Scientist: The target is 7-cyano-7-deazaguanine synthase from the Terrabacteria group.

Target sequence: MGTVAVLASGGLDSCALVGDLARRHTVRPLYIACGLAWEQEERLALDRFLAALDSPAVEPVTVLPAPAAALYGEHWSITGRGVPGWRAPDIEVELPGRSLLLLTTAAVWCSRHDVEEIVLGTLAGNPMPDASPAFFQDFERCLNTGLAPHRIVIRRPLADLAKDAVIAAFPDLPLHETLTCMAPTHDATGVLHCGACNKCAERHDAFRRAGIADATRYRNDPGTGA

Starting minibinder: MSDDDREDEKEREDAQYGARILFIASVKAQMRAGASVSEPDFQRLLEEFLAIAERLGDPDMIAAVRAVMNADDEDVLEILEEFLQ

In silico complex, binder last:
Amino acid sequence: MGTVAVLASGGLDSCALVGDLARRHTVRPLYIACGLAWEQEERLALDRFLAALDSPAVEPVTVLPAPAAALYGEHWSITGRGVPGWRAPDIEVELPGRSLLLLTTAAVWCSRHDVEEIVLGTLAGNPMPDASPAFFQDFERCLNTGLAPHRIVIRRPLADLAKDAVIAAFPDLPLHETLTCMAPTHDATGVLHCGACNKCAERHDAFRRAGIADATRYRNDPGTGA
Amino acid sequence: MSDDDREDEKEREDAQYGARILFIASVKAQMRAGASVSEPDFQRLLEEFLAIAERLGDPDMIAAVRAVMNADDEDVLEILEEFLQ
Repeated sequence: MGTVAVLASGGLDSCALVGDLARRHTVRPLYIACGLAWEQEERLALDRFLAALDSPAVEPVTVLPAPAAALYGEHWSITGRGVPGWRAPDIEVELPGRSLLLLTTAAVWCSRHDVEEIVLGTLAGNPMPDASPAFFQDFERCLNTGLAPHRIVIRRPLADLAKDAVIAAFPDLPLHETLTCMAPTHDATGVLHCGACNKCAERHDAFRRAGIADATRYRNDPGTGA
Repeated sequence: MSDDDREDEKEREDAQYGARILFIASVKAQMRAGASVSEPDFQRLLEEFLAIAERLGDPDMIAAVRAVMNADDEDVLEILEEFLQ
């Protein structure tokens, strides 16, 4: 059973991946703290998910700062203002260069901690250039050149899947604890999804398509933002 | 092993993982819908996954699909849990 680093955002995909990989691996979850508007809720969701999972194979979360505010400026992902709504196209909600920032930070950390495999929960259909197969192949080669003799392997085991397949495969994981929302809040019992942003639409639809009841706590009734 | 051979193996391993997840998701969906594994439509679905597992060279998945094909309905979920180990 080898050790793998998982880029763990507190999102449904990465959390499901942690839960499944922990069956066969020691998992080192890495949270890359970029200063996004929803960082506090992501970290709460991740901590709550891992506590509910309660796996001895999962190491404590490693938090790695990689501040993005100077790079993105007054962007909605930093300020929390103007979050793309329910009907916004997926390209408007993807963050430019996010894979670049995450993988660079994770790879350097892995080189210092003798971990070779970095696992991402990316799904089919991400339109960003730094989520393309060609990008991951080229960047892995670049990382291995720059971090030699340490070896980096980037894995994307969910790359051919949609979110509904992930939900349908793992209905017993505490998926309700995870966060997908771009405008969340929280209370004493965990995170609340806004029910009105693009990512809430994707999440709600994915549960519907999987045939699994959506137990997510929403601040606004989902589907009314359509 | 060359860089190209290593990349091919990595791609195959990721495809095997994805296929396993789809198999699990599909069988669980059938069970949730109340389908019996003996039904012809369910058996045809399992034959499709068997073909995928054979194409990807995944002997553990081949064994799991065959085990589900021959199982009583009440044993299916246990077979899937064992396969996930």

All structures and outcomes here come from computation, not experiment.

What happens with D14R and A25F in the binder?

Colleague: Asp14 hydrogen-bonds to the target's Arg156 backbone and touches Pro157, while Ala25 nestles against its Ala165, Ala168 and Ala169. The variant ranks far worse, with no reliable placement on the target. Phenylalanine may crowd the alanine patch, or arginine may be repelled by the target's arginines.

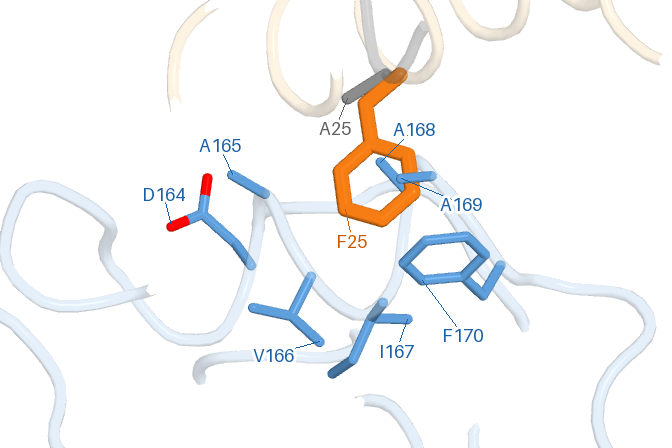
A25F overlaid on the earlier pose near Ala165, Ala168 and Ala169, with the old side chain gray, the new one orange and target residues blue. Only one of the repeated predictions is pictured each time, with dashes for its possible hydrogen bonds; the text counts only contacts that most of the models share.

Scientist: What about E7G with I24K?

Colleague: Binder Glu7 rests against the target's Gln137, near the like-charged Glu140, and Ile24 touches target Ala169. The pair is computed to be unfavorable. Gly7 makes no lasting contact, Lys24 keeps Ala169 but approaches the target's positive Arg23, and binder Leu84 loses its packing against that arginine. Repulsion or a glycine-loosened helix could be responsible.

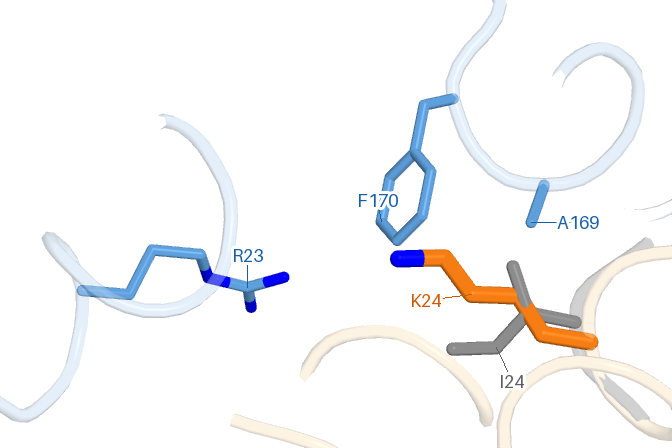
I24K beside target Arg23, Ala169 and Phe170.

Scientist: And G18D with A25Y?

Colleague: Binder Gly18 grazes the target's Pro157 and Leu161, and Ala25 faces the alanine patch. This is predicted to destabilize the complex severely, leaving no dependable binding mode. A charge beside nonpolar residues or a ring in a tight space could each explain it.

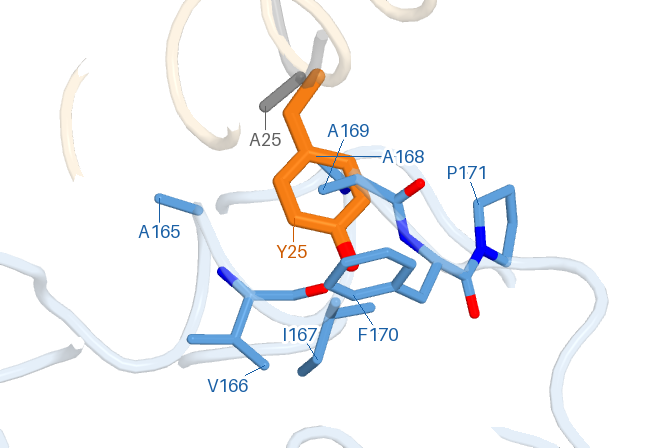
A25Y overlaid on the earlier pose near target Ala165, Ala168 and Ala169.

Scientist: How does E7D do alone?

Colleague: It shortens the binder glutamate lying by the target's Gln137 and Glu140, and the ranking is essentially unchanged. Asp7 leaves Gln137 and forms a salt bridge with target Arg141, still near Glu140, while binder Tyr17 gains contact with target Leu21. The gains and losses may cancel.

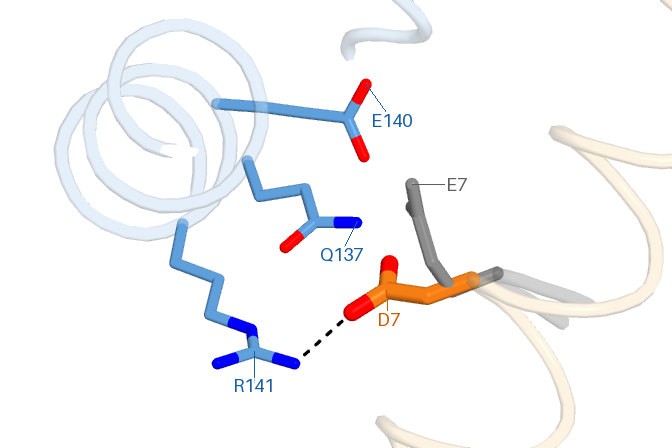
E7D among target Gln137, Glu140 and Arg141.

Scientist: Suppose the binder has D14Y and A25L.

Colleague: Those replace the aspartate bonded to the target's Arg156 backbone and the alanine against its alanine patch. The result is computed to be highly unfavorable, and the binder's position becomes uncertain. Every larger residue at 25 so far accompanies a steep drop, suggesting little room, though each comes with another substitution.

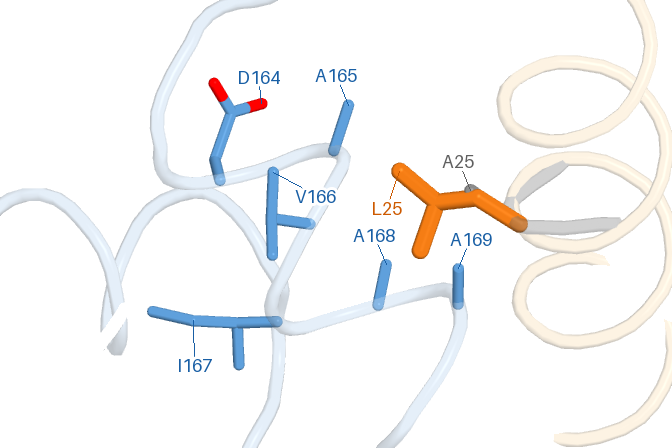
A25L overlaid on the earlier pose near target Ala165, Ala168 and Ala169.

Scientist: What does G18A do?

Colleague: It adds a methyl where the binder only brushes the target's Pro157 and Leu161. The predicted effect is neutral. Ala18 meets Leu161, but binder Asp14 loses its backbone hydrogen bond and binder Glu81 nears the target's like-charged Asp172, perhaps offsetting the packing.

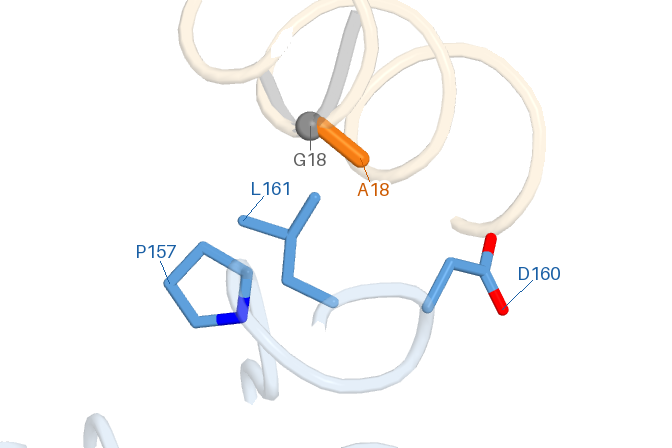
G18A near target Pro157 and Leu161.

Scientist: How about D14H with Y17W?

Colleague: Binder Asp14 holds the target's Arg156 backbone, while Tyr17 lies against its Leu17, Pro157 and Leu158 and hydrogen-bonds to its Asp20. This variant ranks much worse, with no trustworthy model of the complex. Tryptophan is bulkier and lacks the hydroxyl, and histidine lacks the carboxylate, so either could disturb this region.

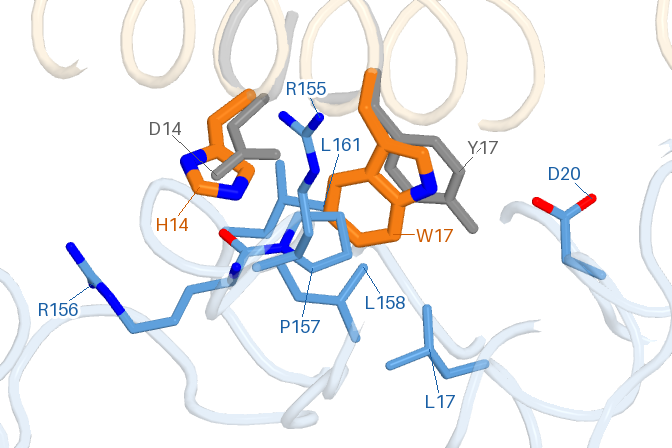
Y17W and D14H overlaid on the earlier pose near target Leu17, Asp20, Arg156 and Pro157.

Scientist: And L84I, in the binder's fourth helix?

Colleague: Leu84 leans on the target's Arg23, and its backbone hydrogen-bonds to Arg24. The substitution is predicted to destabilize the complex. Ile84 keeps the same contacts, so they don't explain it. Branching close to the backbone may suit the helix less well.

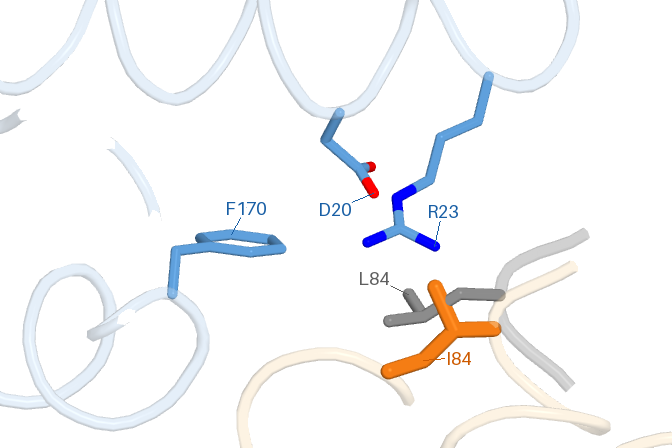
L84I near target Asp20, Arg23 and Phe170.

Scientist: What comes of D4I and R32N?

Colleague: Binder Asp4 skims the target's Arg141, and Arg32 lies against its Ile212. Together they rank worse. Ile4 finds no stable partner, and Asn32 trades Ile212 for a hydrogen bond to the target's Gly211 backbone. Losing the long side chain's packing may matter, as may losing the acid.

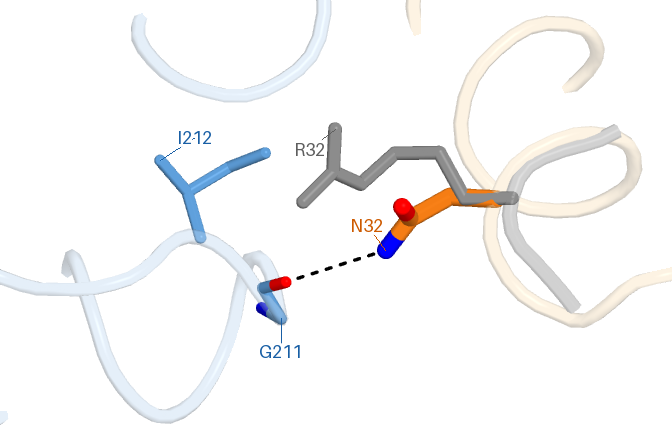
R32N beside target Gly211 and Ile212.

Scientist: What about I21V?

Colleague: Binder Ile21 sits against the target's Leu161 and Phe170. Trimming it makes no appreciable computed difference. Val21 reaches the same residues, so the extra carbon seems dispensable, and binder Lys10 gains a backbone hydrogen bond to target Arg155. The starting sequence remains the best design so far.

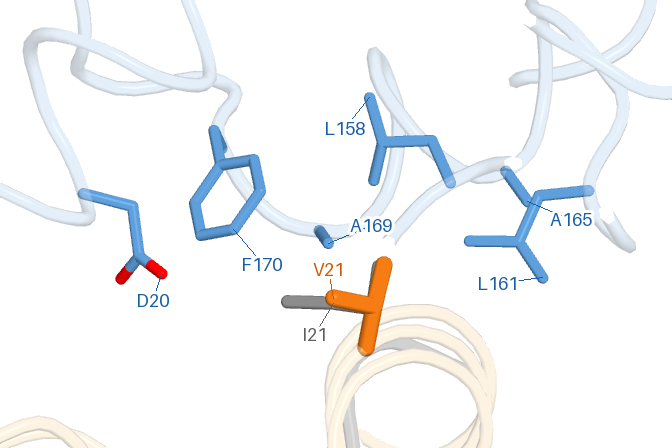
I21V against target Leu161 and Phe170.

Scientist: And Q85N, at the binder's tail?

Colleague: Gln85 has only glancing contact with the target's Arg23 and Arg24. The substitution is predicted to stabilize the complex and carries forward into the best design so far. Asn85 hydrogen-bonds to Arg23, probably because the shorter side chain positions its amide better.

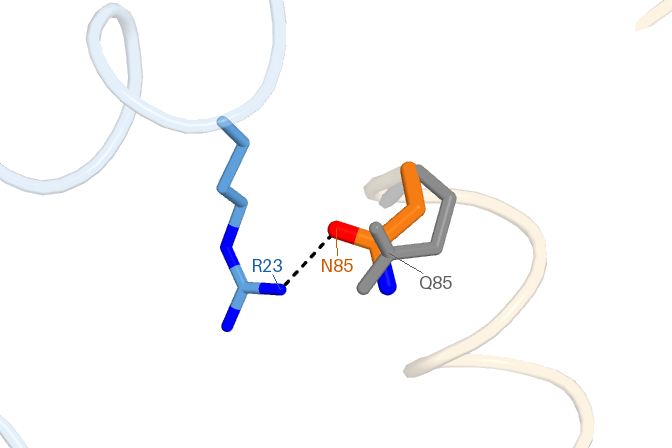
Q85N beside target Arg23.

Scientist: On that design, what does L84R do?

Colleague: It replaces the binder leucine that rests on the target's Arg23 and bonds through its backbone to Arg24. The variant ranks worse. Arg84 keeps those contacts, touches target Phe170 and forms a salt bridge with target Asp20, but also puts positive charge beside Arg23. In this setting, repulsion may outweigh the gains.

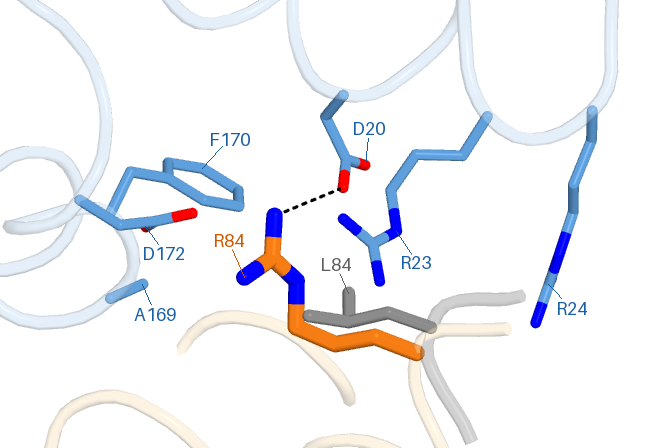
L84R among target Asp20, Arg23, Arg24 and Phe170.

Scientist: How do E7T and L84N fare?

Colleague: Binder Glu7 adjoins the target's Gln137 and Glu140, and Leu84 contacts its Arg23 and Arg24. The combination is computed to be unfavorable. Thr7 keeps Gln137 without the charge conflict. Asn84 retains the backbone bond and hydrogen-bonds to target Asp20, but no longer rests on Arg23. That loss may contribute, despite new contacts from binder Asp14 to target Arg155 and binder Arg32 to the target's Ala168 backbone.

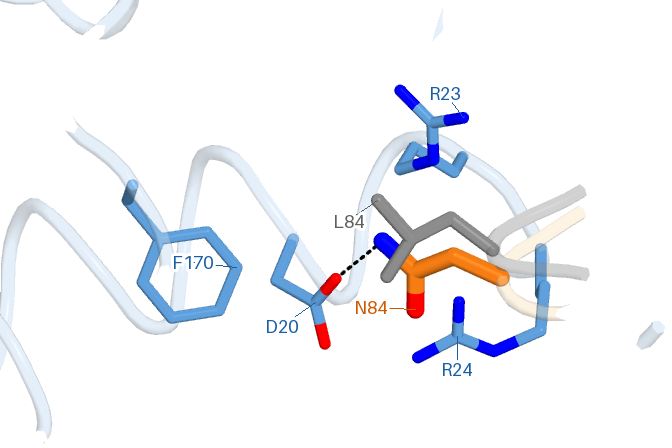
L84N near target Asp20, Arg23 and Arg24.

Scientist: What about I21V together with F49H?

Colleague: Binder Ile21 touches the target's Leu161 and Phe170, while Phe49, in the second helix, has no persistent target contact. The pair ranks better, and both substitutions join Q85N in the best design so far. Val21 keeps its partners and His49 gains none, so contacts don't explain the improvement. I21V was neutral earlier, which hints at an indirect effect of His49, but no variant isolates it.

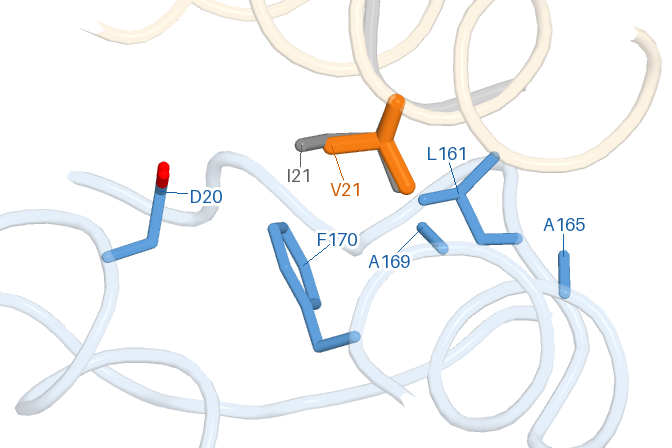
I21V near target Leu161, Ala169 and Phe170.

Scientist: And Y17W with K28F?

Colleague: Binder Tyr17 contacts the target's Leu17, Pro157, Leu158 and Asp20, while Lys28 hydrogen-bonds to its Ala169 backbone and touches Pro171. These are predicted to destabilize the complex greatly, and no convincing arrangement emerges. Both variants with Trp17 drop sharply, which casts suspicion on it, but phenylalanine also cannot supply the lysine's hydrogen bond.

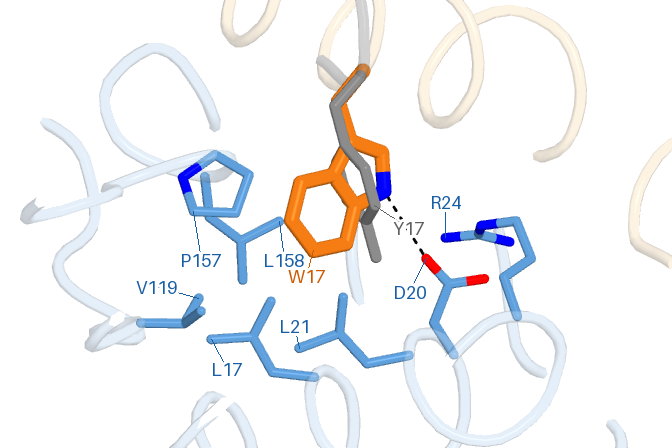
Y17W overlaid on the earlier pose near target Leu17, Asp20, Pro157 and Leu158.

Scientist: What happens with K10A and L84R?

Colleague: Binder Lys10 forms a salt bridge with the target's Glu140, touches Val153 and Arg155, and hydrogen-bonds to the Ile154 backbone. Leu84 contacts the target's Arg23 and Arg24. The variant is computed to be favorable, and both substitutions are kept.

Ala10 retains only Arg155, and Arg84 again reaches Asp20 and Phe170. Binder Asp14 now lies against target Arg155 and forms a salt bridge with it, while binder Glu7 trades Gln137 for a salt bridge with target Arg141. Removing the lysine may free these acids to pair with the target. L84R alone was unfavorable, but the background now includes I21V and F49H, so K10A cannot take sole credit.

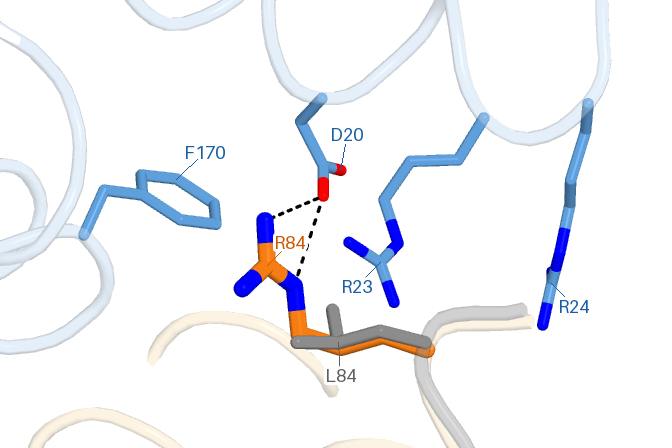
L84R beside target Asp20, Arg23, Arg24 and Phe170.

Scientist: Which design is best overall?

Colleague: That last one, carrying K10A, I21V, F49H, L84R and Q85N. It ranks far better than the start, with a confidently predicted interface.

Final sequence: MSDDDREDEAEREDAQYGARVLFIASVKAQMRAGASVSEPDFQRLLEEHLAIAERLGDPDMIAAVRAVMNADDEDVLEILEEFRN

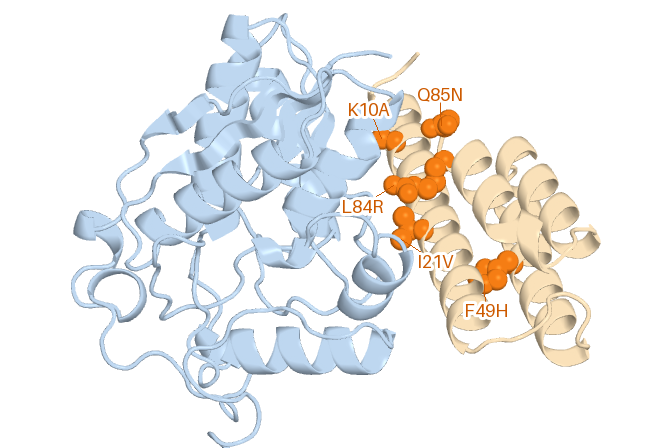
The final complex, with the target pale blue, the binder pale orange and side chains that differ from the start as orange spheres.

Scientist: So what does this target want from a binder?

Colleague: The predictions favor a helix with a closely fitted nonpolar face. Binder Tyr17 covers the target's Leu17, Pro157 and Leu158 while bonding to Asp20, valine or isoleucine at 21 meets Leu161 and Phe170, and small Ala25 fits the alanine patch. Leu22 and Ile24 extend that face, and the long Lys28 and Arg32 reach target backbone and nonpolar side chains beyond it.

Around the edges, the favored design answers the target's arginines with polar partners: binder Glu7 for Arg141, Glu13 and Asp14 for Arg155, and Glu81 and Asn85 for Arg23. Arginine at 84 is favored only in combination, here with alanine at 10.

The predictions argue against enlarging Ala25, replacing Asp14 or putting tryptophan at 17, although those substitutions all come in pairs. They also disfavor isoleucine at 84 and suggest caution with positive charge near the target's Arg23.